The starting design was a minibinder of 66 residues, modelled against ribosomal RNA large subunit methyltransferase E from Candidatus Bathyarchaeota archaeon, an enzyme of the family that methylates ribosomal RNA. Two of the binder's helices lay against a mostly helical face of the target. All structures here are computed models, and every change in binding was judged from a structure predictor's confidence in the interface; nothing was measured at the bench.

Target sequence: MARRRNLKRWLEARRKDQYYRRAKEQGYRSRAAYKLLEVLDKFHIIHEGDKVLDLGAAPGGWSQVASEIAGDSGLVVSVDLKPIEPFQRDNIKVLNLDISSGDALSLLRSVSGDGFNVIISDASPNITGAWDLDHYRQMSLASTVIDLAEEILRPGGNLLVKLFDGPEVKPFKDKVKGMFKYVKLIKPKASRIKSSEIYLLGVGFKASKPPLRRLQGHPS

Starting design: LEELRRIVEALKARIKALRALLRKVRQNKTLGRETKIAMERSVRNQMIDAAELKYLVEQEIARLEQ

Predicted starting complex, target first:
Amino acid sequence: MARRRNLKRWLEARRKDQYYRRAKEQGYRSRAAYKLLEVLDKFHIIHEGDKVLDLGAAPGGWSQVASEIAGDSGLVVSVDLKPIEPFQRDNIKVLNLDISSGDALSLLRSVSGDGFNVIISDASPNITGAWDLDHYRQMSLASTVIDLAEEILRPGGNLLVKLFDGPEVKPFKDKVKGMFKYVKLIKPKASRIKSSEIYLLGVGFKASKPPLRRLQGHPS
Amino acid sequence: LEELRRIVEALKARIKALRALLRKVRQNKTLGRETKIAMERSVRNQMIDAAELKYLVEQEIARLEQ
């Protein structure tokens, strides 16, 4: 009786969740949208008017969620090496870009102006099934995201980045703890139970530099 | 077969040494930011290369044991 009541209440809460209903109604491009919706239900890291950078965005489920919350006054910049089909919303810009390339920072500065309020990344390499190889590849990608965030995340900004659990997670979290007011590791229920997938949430970026300024970095 | 197993153990030891080196680079207080980023990237790439080779050797061991 109590176990059935708890499950029924959980299912009803999920159906009443505004983000869950929006995912169902909109037919989000991927189930990955549900992972972001779960995080946003607990941690309100995206607000109306925000500039949001979505890394590893293809096919675009996270960008759809972020765009709805940021609204017409906000901007979502969707970045992937893979093609991303155009969105019907005007507040999403698509960049076909390798974030590890030498061009990435200057391009992202040109579209963001004063930087981003939020960086979200569900980017991952091709999965081999070899846990340590997958782990080290993912941690290298996450490290690139953090290095980028130091340059373009606005003071007070928020971060959500995909990791694969393993021995380098603790050292990575310890480094990121110095950069944000609050850091947490999250395992969304929408993630596969046996996957090593986790997310690092950073809230309240502690900028050591002034906000980014446009037009100052011209080469010559 | 036993030679392949020895290669796996050597690669495990190399990864352990590279993890220790990565910690030393992160803790260095005299490196500039761009130099530190570049050195960290280099060490992580070496860890990935070692892990990839270990995976390939482990697959060959598994094939031979069938």

In this model, helix 1 of the binder placed I15 against the target's Y136, while R19 and R26 both formed salt bridges with the target's E168. Helix 2 made the longer contact. Near its start, R33 paired with the target's E150 and E151 and hydrogen-bonded to the backbone of D147, against which I37 also rested. Further along, E40 formed a salt bridge with K175, and R44 lay on S140 and S143. M47, I48 and A51 gathered around the aromatic ring of Y136. Beyond them, E52 paired with R137, K54 with D132, and Y55 covered A130. Each candidate below was built on the best design so far, called the baseline, which at first was this starting design.

The first candidate carried a single edit in helix 2, M47→L. Its predicted affinity fell. In the baseline, M47 touched both Y136 and E168 of the target; L47 kept the contact with Y136 but lost the one with E168, although R19 newly reached Y136. Leucine is shorter than methionine, which probably explains the lost reach. The baseline stayed as it was.

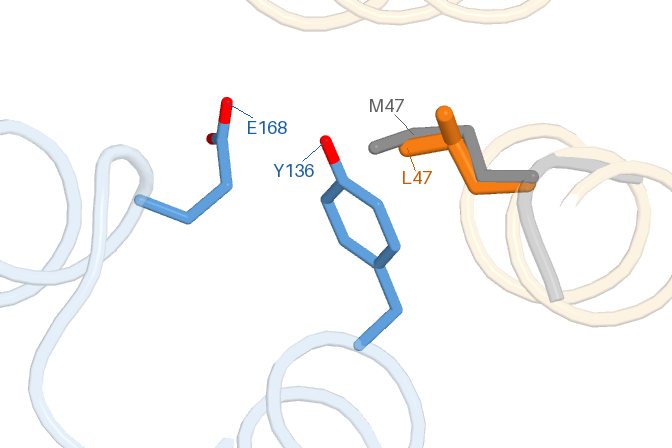
M47→L on the binder, with the old side chain in gray, the new one in orange and the target's Y136 and E168 in blue. These views use one predicted model apiece and draw its polar contacts as dashes; the discussion ignores those that don't recur across predictions.

The second candidate combined M47→L with Y55→M, also in helix 2. It came out behind the baseline in the prediction. L47 again touched Y136 but not E168. At the other position, Y55 had rested on the target's A130, and M55 kept that contact while adding one with L133. The extra hydrophobic contact was evidently not enough to rescue the pair, but the separate effect of Y55→M cannot be read from this result. Neither edit was kept.

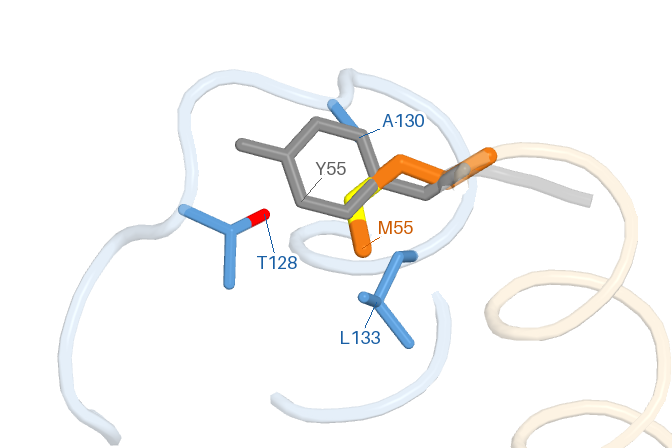
Y55→M on the binder, shown with T128, A130 and L133 of the target.

The next candidate had one edit in helix 1, K16→D, which replaced a positive side chain with a negative one. It was predicted to strengthen binding, and D16 was carried forward into a new baseline. Neither K16 nor D16 had a steady contact with the target, so the contacts do not explain the gain.

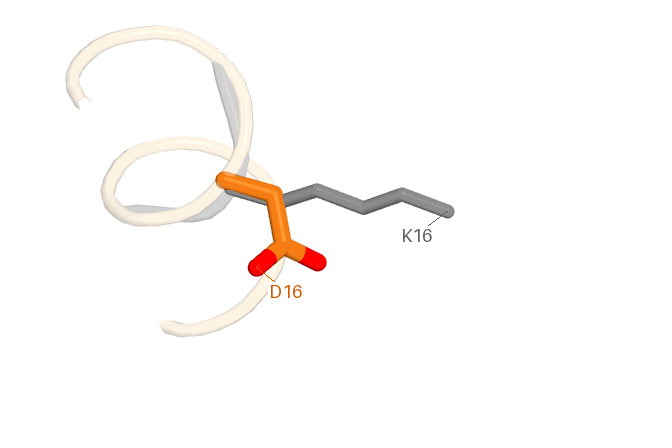
K16→D on helix 1 of the binder, with no target residue close enough to be drawn.

R5→Y, near the start of helix 1, came next. Predicted affinity was essentially unchanged. R5 made no steady contact with the target and neither did Y5, which fits a position outside the interface. The edit was not adopted, and the baseline kept R5.

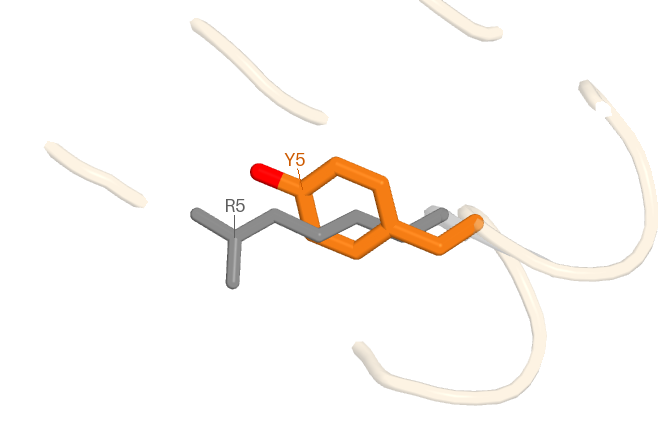
R5→Y near the start of the binder, with no target residue close enough to be drawn.

Another candidate carried I48→P, in the middle of helix 2. Predicted affinity fell sharply. I48 had sat against the target's Y136 and R137, but the model gave no reliable placement for the variant, so its contacts cannot be compared. Proline disrupts helices, and that is the likely reason here. The baseline retained I48.

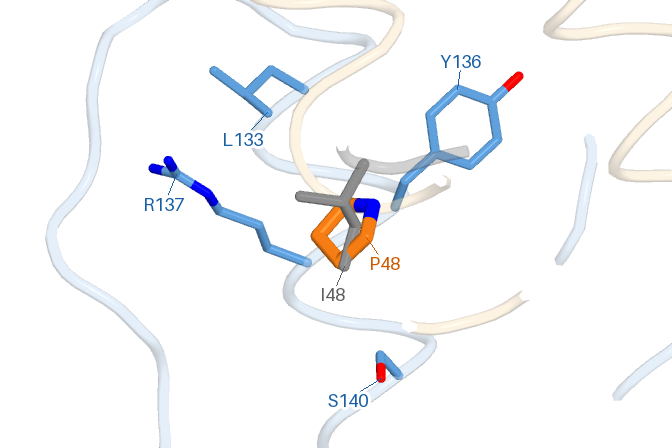
I48→P, with the variant laid onto the earlier design's pose beside L133, Y136, R137 and S140 of the target.

M47→L was then tried again, this time on the baseline containing D16. It was predicted to weaken binding by a large margin, more than it had in the starting design. The local change was the same: M47 touched Y136 and E168, and L47 touched only Y136. The shorter side chain again offers a plausible reason for the loss, though the contacts do not show why the drop was larger. M47 remained.

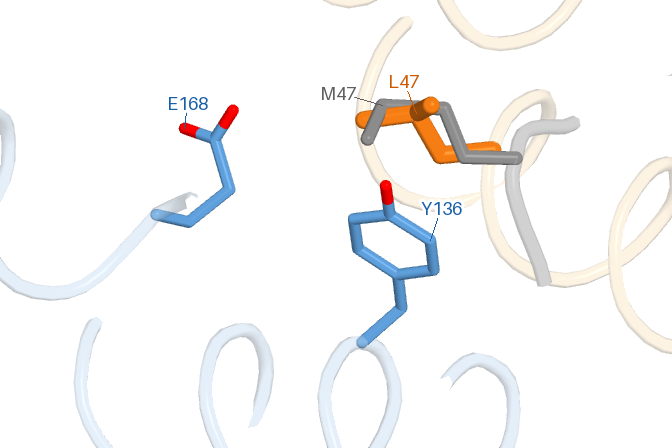
M47→L in the D16 background, shown with the target's Y136 and E168.

E40→T, in helix 2, removed a negative charge. The candidate came out far behind in the prediction. E40 had formed a salt bridge with the target's K175, whereas T40 had no steady contact. Elsewhere, R33 lost its contact with E150 and its salt bridge with E151, and I37 came away from D147; new contacts from R26 to P171 and from Y55 to T128 and L133 did not make up for this. Threonine carries no charge to pair with K175, which probably contributed. The baseline kept E40.

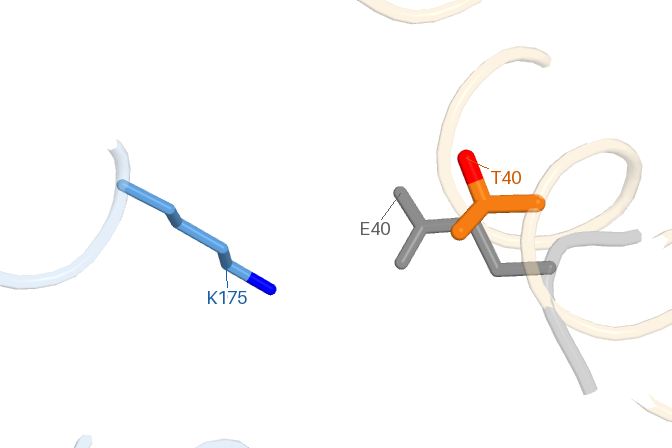
E40→T on helix 2 of the binder, facing K175 of the target.

R19→E reversed a charge in helix 1. Predicted affinity fell steeply. R19 had lain against the target's P167 and E168 and formed a salt bridge with E168. E19 still touched P167 and gained a hydrogen bond to Y136, but it put a second negative charge close to E168. Repulsion between the two is the likely cause. R19 was retained.

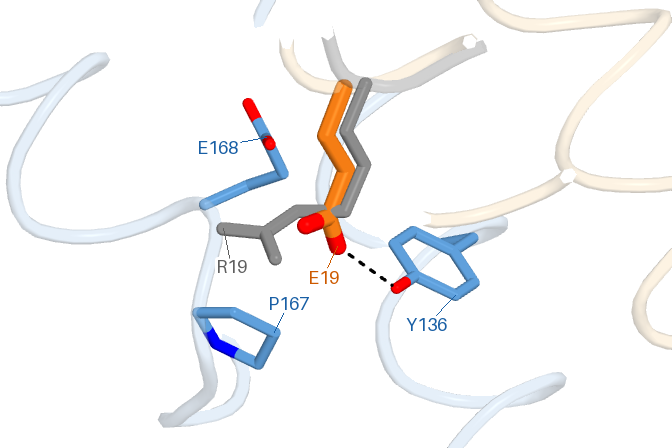
R19→E on helix 1 of the binder, shown with Y136, P167 and E168 of the target.

Two edits in helix 2 were then made together, E40→D and N45→Q. The pair came out ahead in the prediction, and both were carried forward. D40 preserved the salt bridge with the target's K175, while N45, which had made only slight contact with S140, became Q45 with no steady contact. Around them, R26 gained a hydrogen bond to S143, and R44 gained one to the backbone of S140 and a salt bridge with D147. The shorter acid may have let the neighboring arginines settle better, but this candidate alone could not separate the two edits.

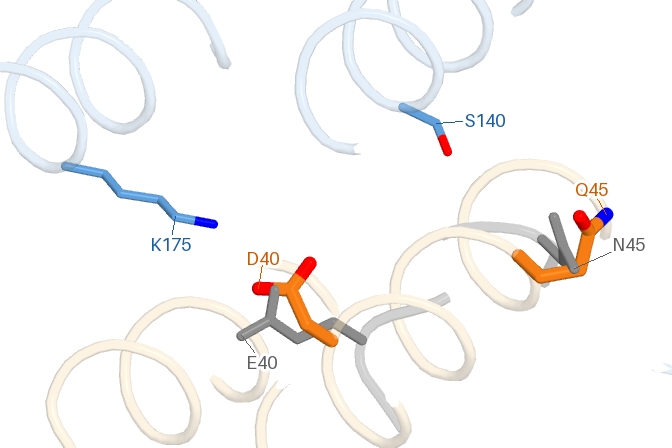
E40→D and N45→Q on helix 2 of the binder, shown with S140 and K175 of the target.

The next edit was R44→F, also in helix 2. Predicted affinity fell. In the new baseline, R44 hydrogen-bonded to S140 and its backbone, rested on S140 and S143, and formed a salt bridge with D147. F44 instead touched Y136, M139, S140 and E168, and the whole binder shifted. R26 regained a salt bridge with E168 as R19 lost its own. Phenylalanine brought hydrophobic contact but could not replace the arginine's charge, a probable reason for the loss. R44 stayed.

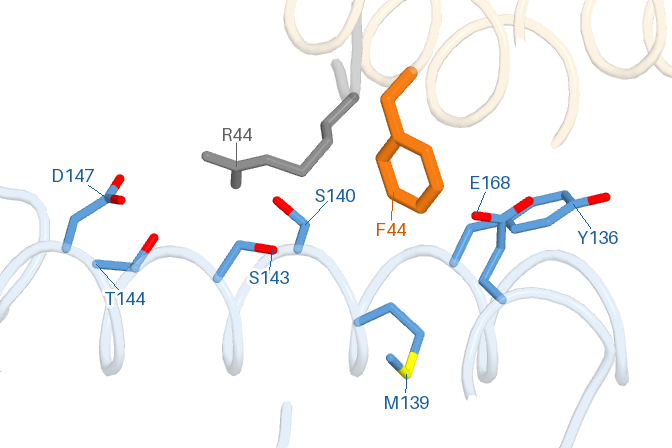
R44→F on the binder, among Y136, M139, S140, S143, T144, D147 and E168 of the target.

D40→E returned position 40 to its original residue while leaving Q45 in place. The candidate was predicted to bind less well than the baseline. E40 formed the same salt bridge with the target's K175 as D40 had, but R26 lost its contacts with S143 and K175, and R44 lost its hydrogen bond to the backbone of S140. The longer acid probably crowded these neighbors. The result suggests that D40 accounted for at least part of the earlier pair's gain, so D40 was kept.

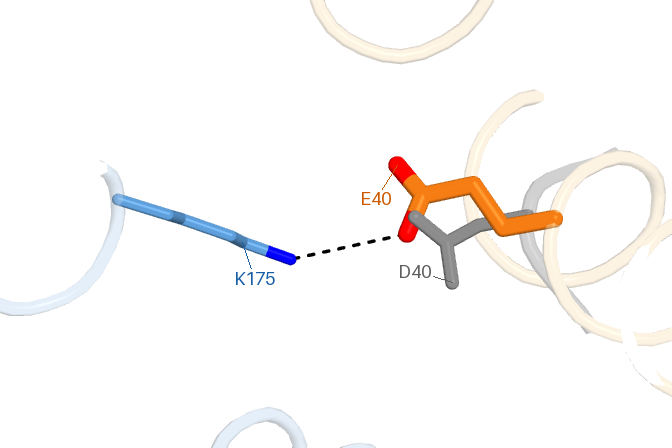
D40→E on the binder, facing K175 of the target.

With R44→K, the positive charge in helix 2 was preserved on a different side chain. Even so, predicted affinity dropped by a wide margin. The contacts of R44 with S140, S143 and D147 almost vanished, leaving K44 only lightly touching S143. The pose moved as well: R26 gained a salt bridge with E168 but lost its hydrogen bond to S143, and R19 no longer rested on E168. Lysine can form fewer hydrogen bonds than arginine, so charge alone was probably not enough here. The baseline kept R44.

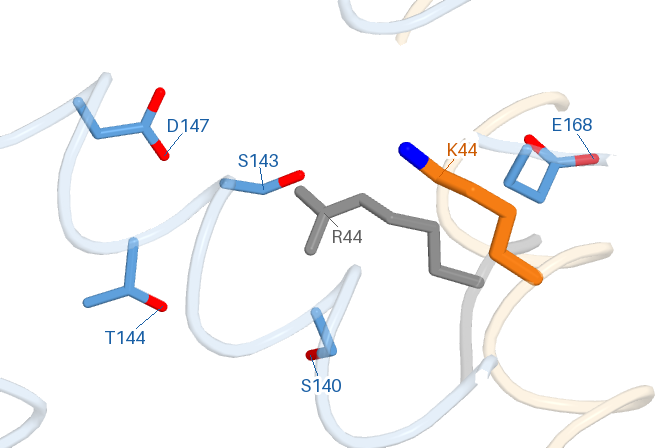
R44→K on the binder, shown with S140, S143, T144, D147 and E168 of the target.

R26→E exchanged a positive side chain for a negative one at the far end of helix 1. This candidate was predicted to bind better, and E26 entered the baseline. R26 had hydrogen-bonded to the target's S143 but also lay against K175, another positive residue; E26 only grazed K175. Some contacts were lost, including the salt bridge between D40 and K175 and the hydrogen bonds from R44 to S140. Others appeared: R19 hydrogen-bonded to the backbone of P167, R23 formed a salt bridge with E168, and R33 hydrogen-bonded to the backbone of D147. Relief of the repulsion between R26 and K175 is a reasonable explanation.

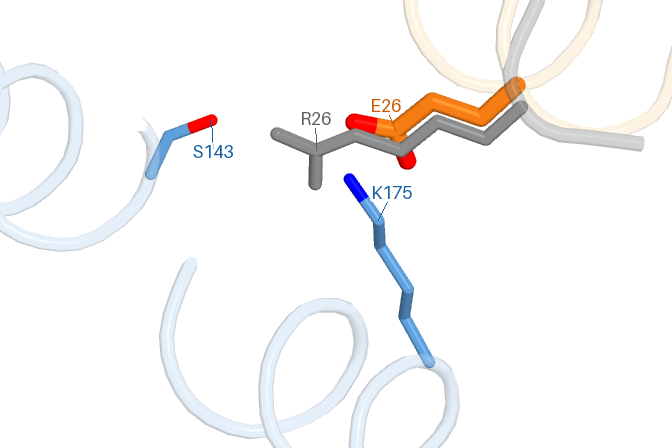
R26→E on helix 1 of the binder, shown with S143 and K175 of the target.

A double edit in helix 2 followed, D40→Y with R44→H. It fell far behind the baseline in the prediction. D40 now hydrogen-bonded to the target's S143, and Y40 made only slight contact with S143 and K175. R44 had rested on S140 and S143; H44 rested on M139 and S140 instead. R33 also came away from E151. Losing the acid beside K175 may have hurt, but the two edits cannot be told apart. Neither was adopted.

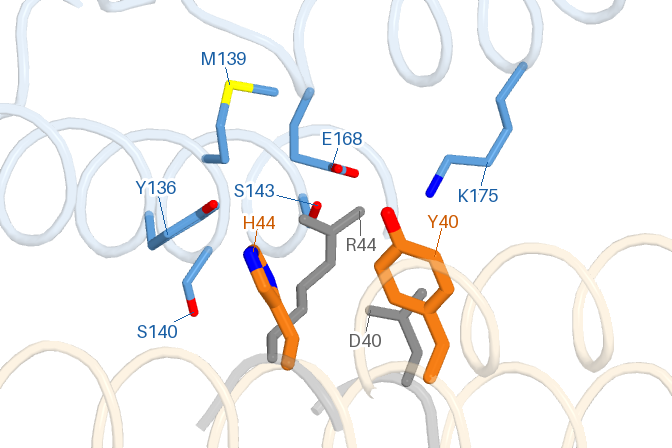
D40→Y and R44→H on the binder, shown with Y136, M139, S140, S143, E168 and K175 of the target.

R19→K kept the charge at this position in helix 1. The candidate was nonetheless predicted to weaken binding. R19 had hydrogen-bonded to the backbone of the target's P167, rested on P167 and E168, and formed a salt bridge with E168. K19 turned to Y136, with a hydrogen bond and close contact, and still touched E168, but the salt bridge and the contacts with P167 were gone. Lysine's single charged amine probably could not serve both residues as arginine did. R19 stayed in the baseline.

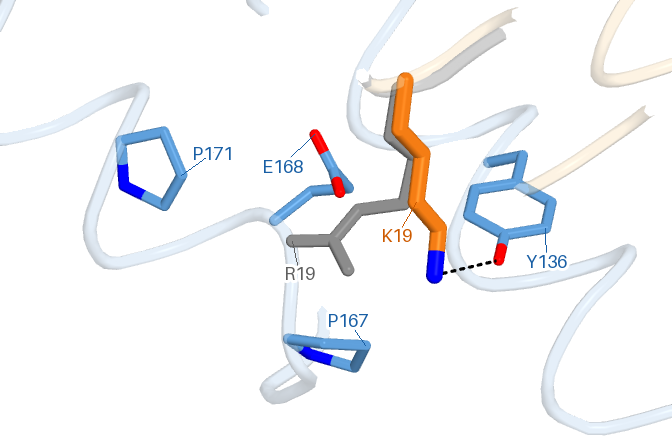
R19→K on the binder, shown with Y136, P167, E168 and P171 of the target.

Another pair in helix 2 joined I37→L with E52→R. Predicted affinity fell greatly. I37 had rested on the target's D147, while E52 had touched L133 and formed a salt bridge with R137. The model placed the variant too uncertainly for its contacts to be read. R52 would bring a positive charge toward R137, a likely problem, but the share of each edit is unknown. Both original residues were retained.

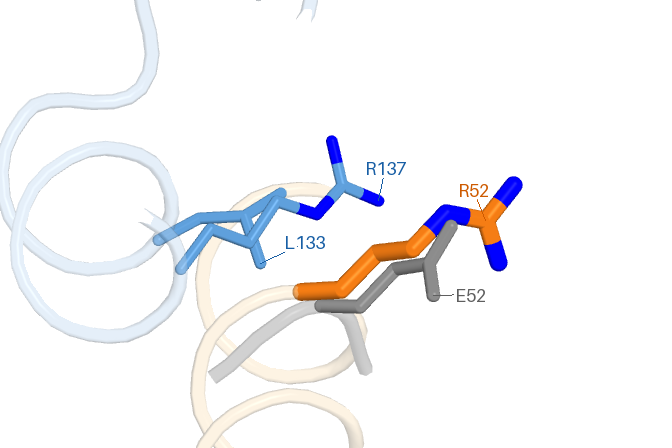
E52→R, with the variant laid onto the earlier design's pose beside L133 and R137 of the target.

R19→H tested the same helix 1 position with an aromatic ring. The candidate ranked behind the baseline in predicted affinity. H19 hydrogen-bonded to the target's Y136 and E168 and touched Y136, P167 and E168, but it lost the salt bridge with E168 and the hydrogen bond to the backbone of P167. R41 also lost its salt bridge with D147. Histidine is usually mostly neutral, so a weaker charge attraction to E168 is a fair inference. R19 was kept.

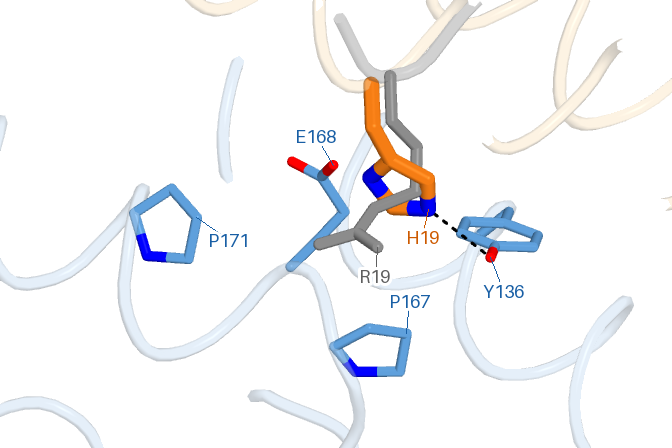
R19→H on the binder, shown with Y136, P167, E168 and P171 of the target.

I48→Y placed a large aromatic side chain in the middle of helix 2. Its predicted affinity was far below the baseline's. I48 had rested on Y136 and R137 of the target, and once more no dependable pose was obtained for the variant. Tyrosine is much bulkier than isoleucine and probably did not fit in the same space. I48 therefore remained.

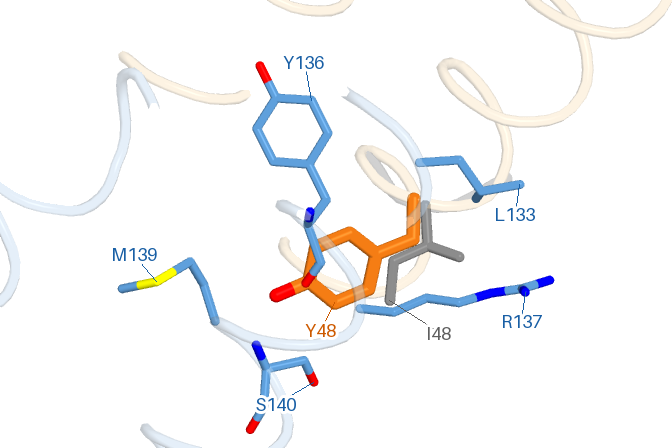
I48→Y, with the variant laid onto the earlier design's pose beside L133, Y136, R137, M139 and S140 of the target.

The best design overall was therefore the baseline set by R26→E. It differed from the starting design by four edits, K16→D, E40→D, N45→Q and R26→E, and its predicted affinity was far higher.

Final design: LEELRRIVEALKARIDALRALLRKVEQNKTLGRETKIAMDRSVRQQMIDAAELKYLVEQEIARLEQ

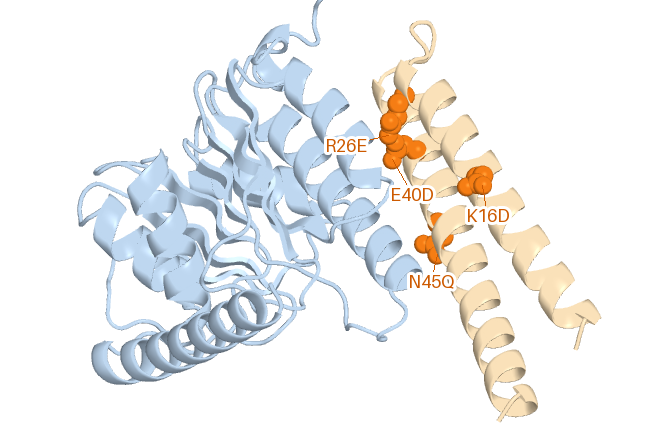
The whole final complex, with the target in pale blue, the binder in pale orange and the side chains that differ from the start as orange spheres.

Taken together, the predictions favored a binder that matched charges around a small hydrophobic center. At that center, the target's Y136 was best served by M47, which also reached E168, and by I48; leucine at 47 was worse in both backgrounds, and proline and tyrosine at 48 were far worse. I15 and A51 also touched Y136 but were never varied. Position 19 called for arginine beside P167 and E168, since glutamate, lysine and histidine all lost ground. Position 44 likewise favored arginine near S140 and S143: lysine and phenylalanine fared worse, and histidine failed only in company with D40→Y.

Near K175, the predictions favored acidic side chains. Aspartate at 40 did better than glutamate, and threonine lost the charge at a large cost, while glutamate at 26 improved on arginine. R33, beside E150 and E151, and K54, beside D132, fit the same pattern of opposite charges but went untested. D16 helped without a visible contact, position 5 tolerated a change, and any contribution from Q45 remains unproven. Positions 37, 52 and 55 were changed only in pairs, so their individual preferences stay open. What the predictions advised against was placing negative charge beside E168, shortening M47, putting proline or a bulky ring at 48, and assuming that lysine can stand in for arginine at 19 or 44.